The target was FAD assembly factor SdhE from Legionellales.

Target sequence: MRNENLELARLRWQCRRGMLELDELLGRFLENHYLTASPTEQALFKELLTHNDQDLFTWLMGHQPPTDARFVALIQRIRTNA

Starting binder sequence: PSFSENIQRTNRIMMEAFDKALEVYEEKGLSDEQLDEMLEKVFGEAEEKVKEMVAEVDDEEDKERLLKLMKEMKDYFIEQIKKWAASQ

Computed backbone of the complex, before any changes:
């Protein structure tokens, strides 16, 4: 199994979307909470990052709830100071 | 494509190189010299793909930002792979 540092190295770049608000929220969650999150939440975070920036912005700024209910709790954690 | 889309395209290309380099190393042990050669080849090919994409970008400031991002990702990924390899 590849170590956690390689996994974080990859995810750091996936969190950089070129939008200040998204980059701060995603990066803060990655650096402060990802490694202690459950395997299920870790997998959901990685899947969340595969969505386009418009969807991520809409959900993380609180304009609309995520269409997939699996993301509801994760989005709330990221929004409230991950 | 927007600048954000071009960031995602750059990230995808460079992350694919990162994944390929790790796959090659995991399939067999490499000497430090062989690792350096493999990294230069894999990331060199990725850089050429990014440069081809960037050539299509109209905004010169965006081009500079994307090439800078590419170089930052390359340096960072090579550093992380070498640190990990040394710990094996």
């Amino acid at each position: 199994m590849r170590n956690e540092n390689l996994e974080l190295a990859r995810l750091r770049w996936q969190c950089r979307r070129g939008m200040l608000e998204l980059d701060e929220l995603l990066g803060r969650f990655l650096e402060n909470h990802y490694l202690t999150a459950s395997p299920t939440e870790q997998a959901l975070f990685k899947e969340l990052l595969t969505h386009n920036d418009q969807d991520l912005f809409t959900w993380l700024m609180g304009h609309q709830p995520p269409t997939d209910a699996r993301f509801v709790a994760l989005i709330q954690r990221i929004r409230t100071n991950a | 494509p927007s600048f954000s889309e071009n960031i995602q395209r750059t990230n995808r290309i460079m992350m694919e190189a990162f994944d390929k380099a790790l796959e090659v190393y995991e399939e067999k042990g490499l000497s430090d010299e062989q690792l350096d050669e493999m990294l230069e080849k894999v990331f060199g090919e990725a850089e050429e793909k990014v440069k081809e994409m960037v050539a299509e970008v109209d905004d010169e400031e965006d081009k500079e930002r994307l090439l800078k991002l590419m170089k930052e990702m390359k340096d960072y990924f090579i550093e992380q792979i070498k640190k990990w390899a040394a710990s094996q």

All structures and binding outcomes described here were computed rather than measured.

The first variant changed binder Glu72 to Leu and Phe77 to Met. Glu72 had formed a salt bridge with target Arg16, and Phe77 had rested against target Trp13. The calculation disfavored the pair, and the starting sequence remained the working design. No reliable pose emerged, so the cause could not be traced.

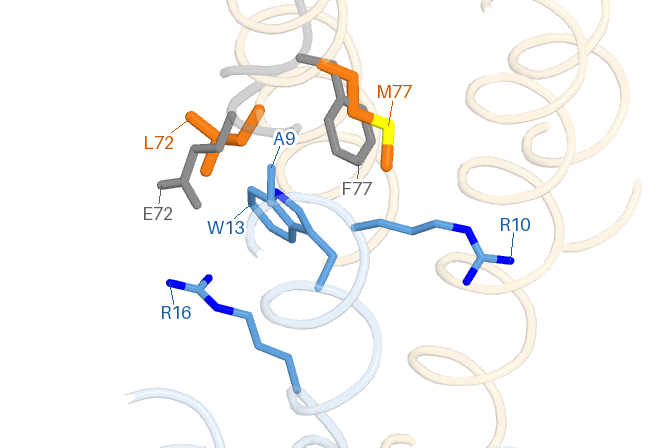
Phe77 to Met and Glu72 to Leu near target Trp13 and Arg16, with old side chains gray, new ones orange and target residues blue. The close-ups each come from a single predicted structure, whose polar contacts are dashed; only those that persist from model to model count as bonds in the text.

Binder Tyr76, which lay against target Ala9 and Trp13 and hydrogen-bonded to Arg12, was next mutated to Glu. The modelled interaction became stronger, and this variant became the working design. Glu76 formed a salt bridge with Arg12 and a hydrogen bond to Trp13, while binder Met15 and Glu72 gained contact with Trp13. A carboxylate probably suited a site offering both a positive charge and an indole NH donor.

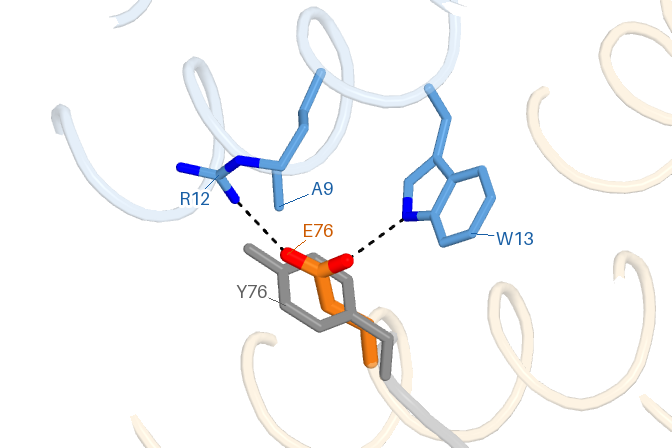
Tyr76 to Glu beside target Ala9, Arg12 and Trp13.

The next variant combined Asp19 to Trp, Glu76 to Gln and Gln88 to Tyr. On the target, Asp19 had paired with Arg10, Glu76 had engaged Arg12 and Trp13, and Gln88 had hydrogen-bonded to the Met1 backbone. Predicted binding was far weaker, and the variant was discarded. It could not be placed reliably; removing two acidic partners of target arginines was a plausible cause.

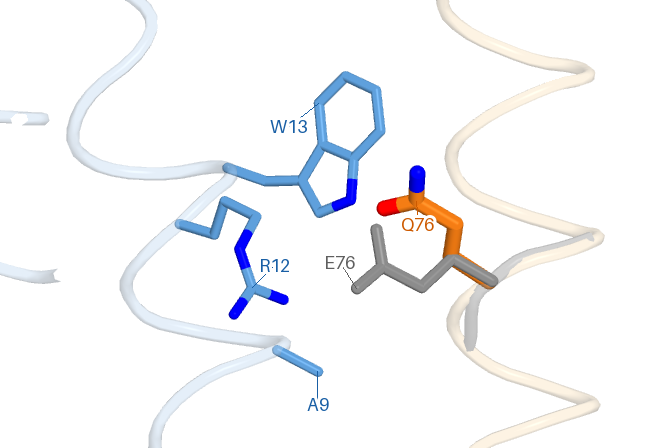
Glu76 to Gln, overlaid on the earlier design's pose, near target Arg12 and Trp13.

Met15 to Leu, Gln80 to Val and Trp84 to Tyr followed. Met15 had touched target Arg10, Trp13 and Gln14, Gln80 had touched Ala9, and Trp84 had met Met1, Arg2 and Leu6. The modelled interaction was essentially unchanged, and the working design stood. Leu15 kept only Arg10, Val80 spread across Asn5, Leu6 and Ala9, and Tyr84 lay on Asn3 and Leu6, so gains and losses may have cancelled.

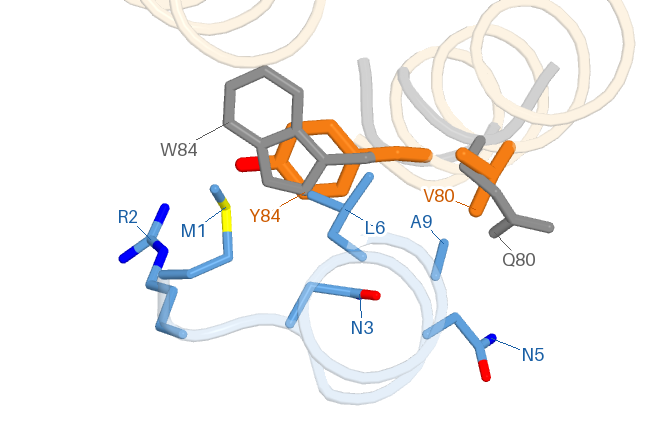
Trp84 to Tyr and Gln80 to Val near target Asn3, Asn5, Leu6 and Ala9.

Trp84 to Tyr was then paired with Glu76 to Tyr, altering the ring beside the target's N-terminus and the acid that engaged its Arg12 and Trp13. This variant was expected to be a weaker binder and was dropped. Tyr76 recovered its original contacts without the salt bridge, and Tyr84 again met target Asn3 and Leu6. Given the earlier single mutation at position 76, losing the acid was the likelier cause.

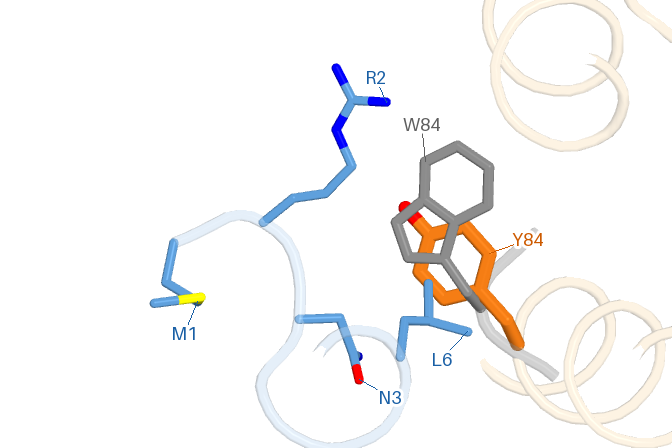
Trp84 to Tyr beside target Met1, Arg2, Asn3 and Leu6.

In the binder's first helix, Asn11 to Thr was combined with Leu22 to Ile. Asn11 had hydrogen-bonded to the target backbone at Trp13 and Arg16, and Leu22 had touched target Arg2 and Leu6. The calculation favored the variant, and both mutations were carried forward. Thr11 traded those hydrogen bonds for packing against Trp13, while Ile22 kept the same partners. These contacts did not readily explain the gain.

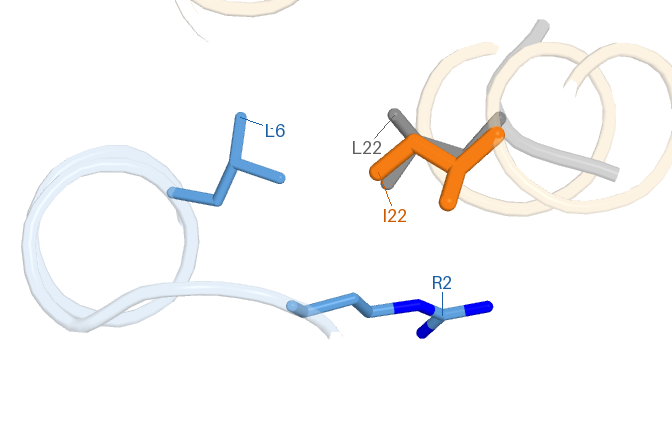
Leu22 to Ile next to target Arg2 and Leu6.

Asp19 to Trp was tried again, now with Leu69 to Gln. Asp19 had formed salt bridges with target Arg2 and Arg10, and Leu69 had leaned on target Trp13. The variant was predicted to bind far more weakly and was set aside. No dependable pose was obtained, although a second large loss involving Trp19 cast suspicion on removing the acid.

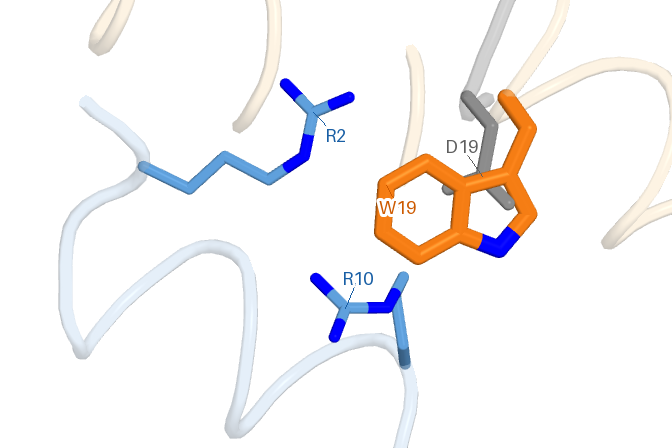
Asp19 to Trp near target Arg2 and Arg10.

Another variant joined Met15 to Leu, Phe77 to Leu and Trp84 to Tyr. Their target partners had been Arg10 and Gln14 for Met15, Trp13 for Phe77, and Leu6 for Trp84. Tighter binding was predicted, and all three entered the working design. Both leucines kept those partners, Tyr84 added target Asn3, and binder Glu76 now packed against Trp13. The smaller Leu77 may have let that indole settle better, but its contribution was not isolated.

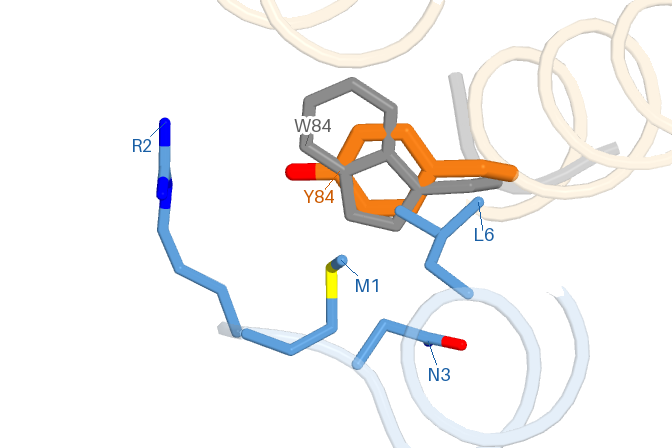
Trp84 to Tyr among target Met1, Arg2, Asn3 and Leu6.

Leu15 to Ala and Leu69 to Ile came next. Leu15 had covered target Arg10 and Gln14, and Leu69 had bordered target Trp13. The modelled interaction became much weaker, and neither mutation was kept. Ala15 reached only Arg10, and Ile69 merely grazed target Trp13 and Arg16. Lost nonpolar packing at either position could have been responsible.

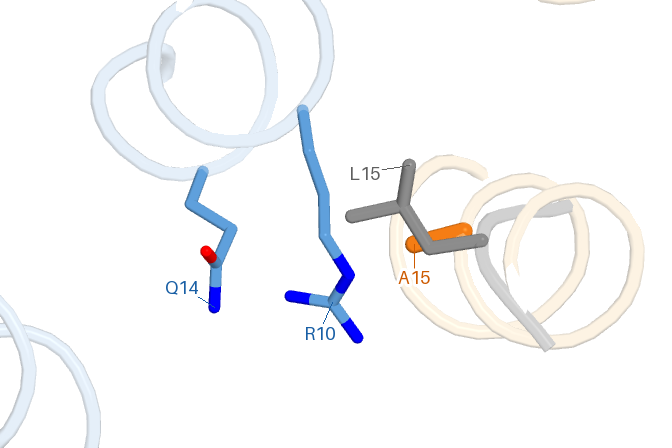
Leu15 to Ala facing target Arg10 and Gln14.

Asp19 to Tyr and Gln80 to Thr replaced, respectively, the salt-bridge partner of target Arg10 and a neighbor of target Ala9. The combination was disfavored by the calculation and left behind. Tyr19 lay along Arg10 and hydrogen-bonded to it, while Thr80 touched target Leu6 and Ala9. A neutral hydrogen bond was probably a poor substitute for the charge pair, though Thr80 may have contributed.

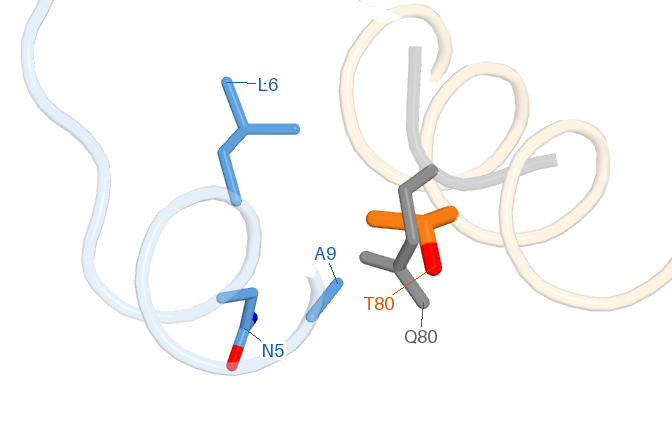
Gln80 to Thr near target Asn5, Leu6 and Ala9.

The following variant carried Phe3 to Leu, Ile7 to Arg and Glu76 to Asp. Phe3 had made no persistent target contact, Ile7 had only brushed target Arg16, Arg17 and Gly18, and Glu76 had packed against and hydrogen-bonded to target Trp13. It was expected to be a stronger binder and became the working design. Arg7 hydrogen-bonded to the backbone of Arg16 and Arg17, while binder Ser4 and Gln8 lost their bonds to Arg17. Asp76 preserved the Trp13 contacts, and Leu3 remained unengaged. Arginine's reach to the loop's carbonyls was a plausible, though unisolated, source of the gain.

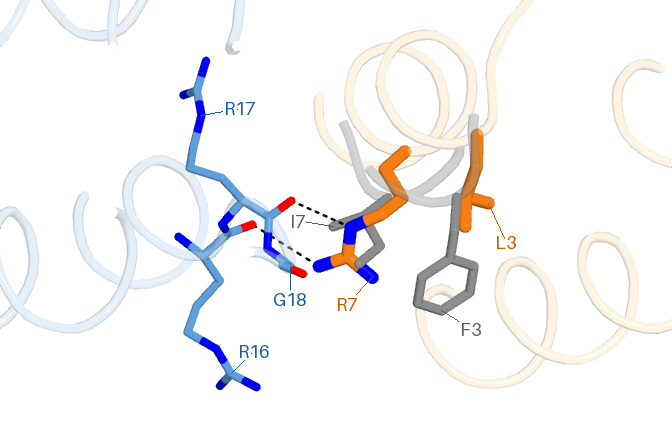
Ile7 to Arg and Phe3 to Leu, with target Arg16, Arg17 and Gly18.

Asp59 to Ser, at a binder loop position without lasting target contact, was combined with Gln80 to Val, beside target Ala9. The calculation showed no clear preference, so the working design was retained. Ser59 found no partner, and Val80 added target Leu6, a contact that apparently mattered little.

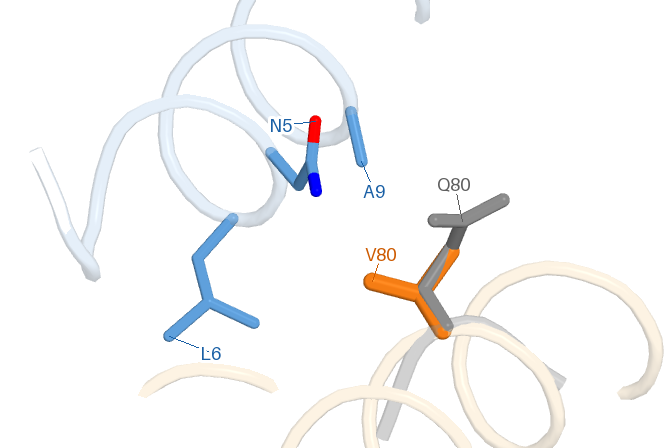
Gln80 to Val alongside target Asn5, Leu6 and Ala9.

Binder Leu15, now nestled against target Arg10, Trp13 and Gln14, was mutated alone to Tyr. Far weaker binding was predicted, and Leu15 stayed. Tyr15 kept those partners and even hydrogen-bonded to the Gln14 backbone, but binder Arg7 lost its bond to target Arg17, and binder Ile22 left target Met1. The bulky ring may have disturbed the seating of the whole helix.

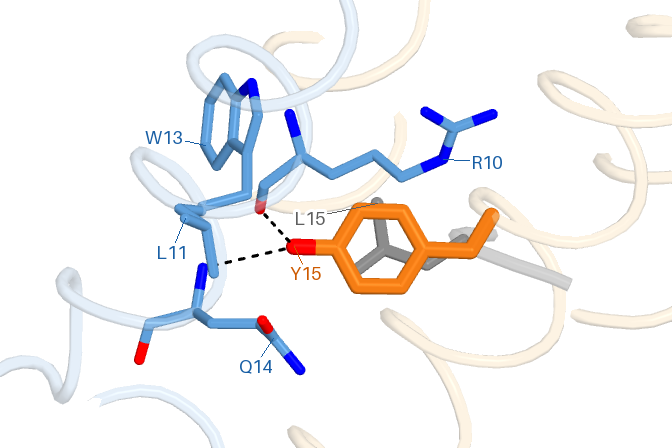
Leu15 to Tyr among target Arg10, Leu11, Trp13 and Gln14.

Leu69 to Ile was then made by itself, at a position touching target Trp13. Predicted binding was about the same, and Leu69 was kept. Ile69 had no sustained target contact, suggesting that this packing was dispensable and that Ala15 had caused most of the earlier paired loss.

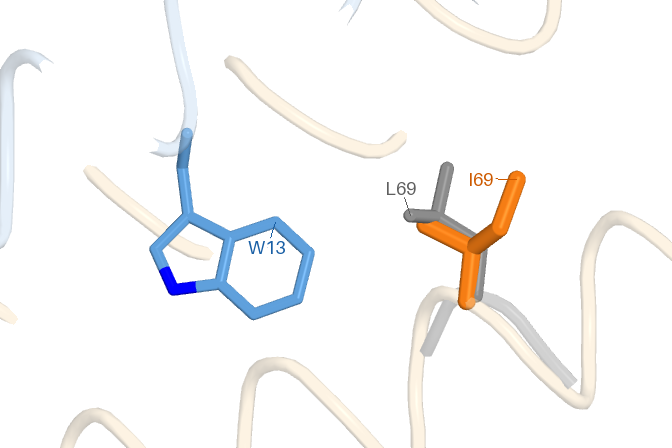
Leu69 to Ile near target Trp13.

Arg7 to Tyr, Gln8 to Asp and Asp19 to Tyr were introduced together. Arg7 had bonded to the target backbone at Arg16 and Arg17, Gln8 had skimmed target Arg17 and His51 through Asp53, and Asp19 had paired with target Arg10. The calculation strongly disfavored the variant, which was not adopted. Tyr7 rested on target Arg17 and Gly18 without hydrogen bonds, Asp8 had no stable partner, and Tyr19 packed against and hydrogen-bonded to Arg10. Losing both the backbone bonds and the salt bridge probably contributed.

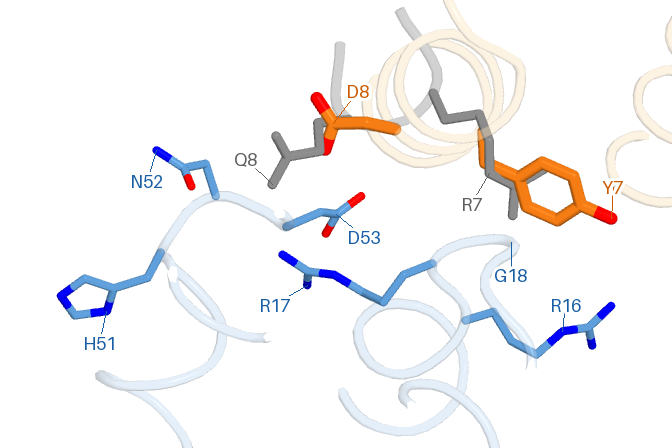
Arg7 to Tyr and Gln8 to Asp near target Arg16 through Gly18 and His51 through Asp53.

In the binder's third helix, Gln80 to Lys and Tyr84 to Phe altered the residue touching target Ala9 and the one touching target Asn3 and Leu6. The modelled interaction held steady, and neither was carried forward. Both replacements kept the same partners, suggesting that the tyrosine hydroxyl was unnecessary.

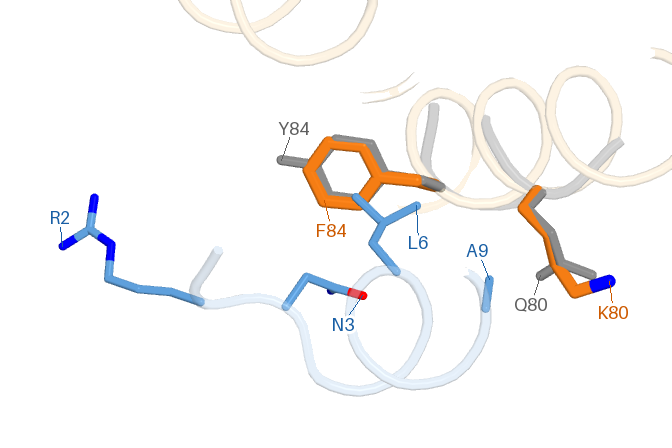
Tyr84 to Phe and Gln80 to Lys beside target Arg2, Asn3, Leu6 and Ala9.

Phe18 to Arg was coupled with Asp59 to Ser. Phe18 had lain against target Leu6 and Arg10, whereas Asp59 had no regular partner. The variant was expected to be a much weaker binder and was discarded. Its pose was uncertain, but Ser59 had appeared harmless before, so the likely cause was replacing a nonpolar ring with a positive charge near Arg10.

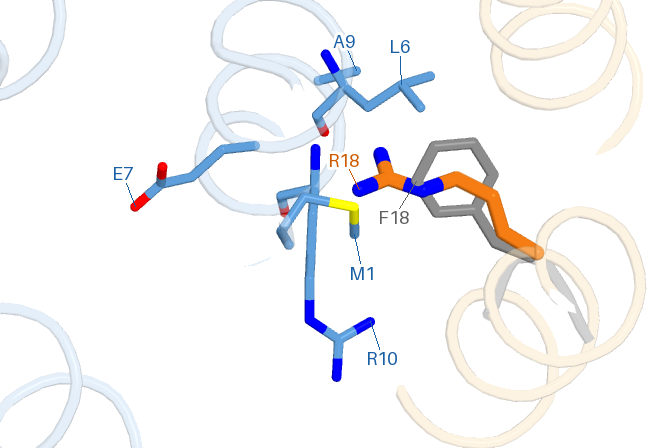
Phe18 to Arg, overlaid on the earlier design's pose, near target Leu6 and Arg10.

Binder Arg7, hydrogen-bonded to the backbone of target Arg16 and Arg17, was mutated alone to Trp. Predicted affinity was little changed, and Arg7 remained. Trp7 kept the bond to Arg16 and lay over target Arg17 and Gly18, so packing may have compensated for the lost bond.

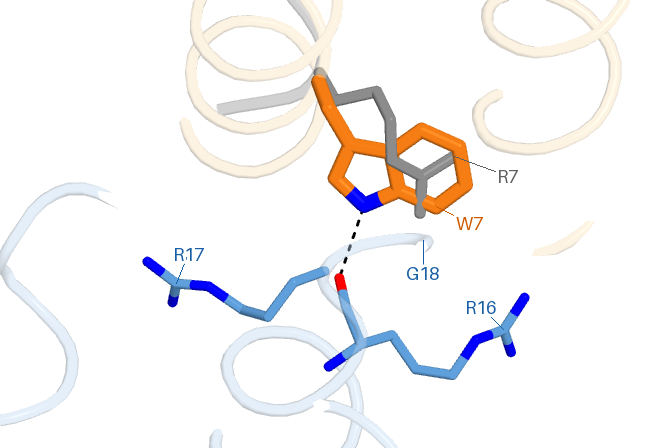
Arg7 to Trp at target Arg16, Arg17 and Gly18.

Arg7 to His altered the same link to the target backbone. The calculation rated this variant about level with the working design, which was kept. His7 bonded to the backbone of target Arg16 and rested against Arg17, suggesting that a suitably placed NH donor mattered more here than positive charge.

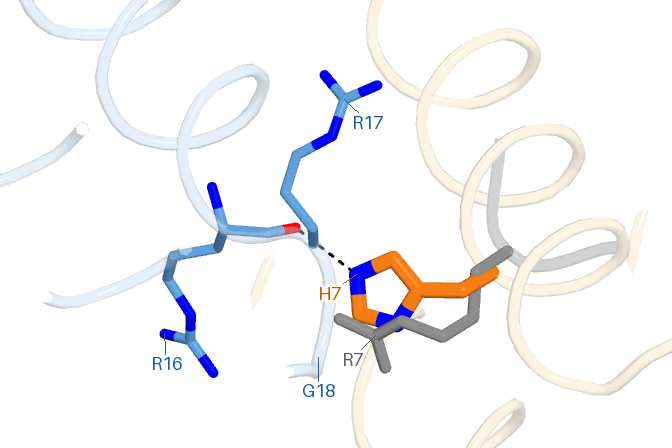
Arg7 to His at target Arg16, Arg17 and Gly18.

The best design overall carried Phe3 to Leu, Ile7 to Arg, Asn11 to Thr, Met15 to Leu, Leu22 to Ile, Tyr76 to Asp (by way of Glu), Phe77 to Leu and Trp84 to Tyr. It was predicted to bind far more tightly than the starting design, with a confidently modelled interface.

Final binder sequence: PSLSENRQRTTRIMLEAFDKAIEVYEEKGLSDEQLDEMLEKVFGEAEEKVKEMVAEVDDEEDKERLLKLMKEMKDDLIEQIKKYAASQ

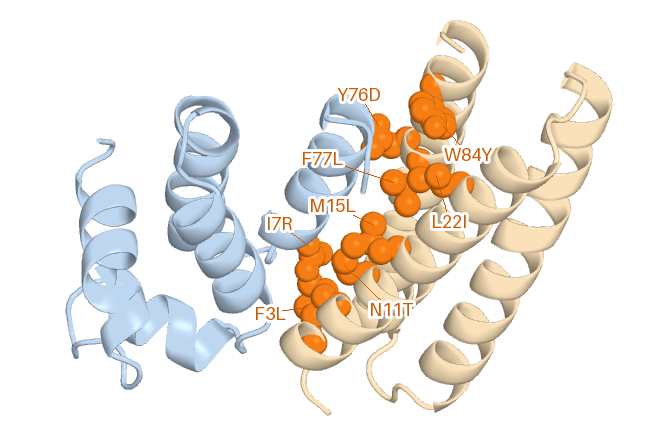
The final complex, with the target pale blue, the binder pale orange and side chains differing from the start as orange spheres.

Overall, the predictions favored a binder that surrounded target Trp13 with nonpolar side chains, here Leu15, Leu69, Met73 and Leu77, and offered its indole a carboxylate from Asp or Glu at position 76. Binder position 15 appeared to need a medium-sized, flexible hydrophobic residue. Around target Leu6 and Arg10, the favored arrangement combined packing by binder Phe18 and Ile22 with a salt bridge from Asp19; every variant lacking that acid was disfavored, although it was never mutated alone. At the target's Arg16 loop, Arg, Trp or His at binder position 7 served comparably as a hydrogen-bond donor to the backbone.

Binder positions 59 and 80 seemed permissive, position 69 accepted Ile, and position 84 accommodated different aromatic rings against target Leu6. The calculations argued against Tyr and probably Ala at position 15 and, on the evidence of combined mutations, against a positive charge at position 18 or the loss of the acids at positions 19 and 76.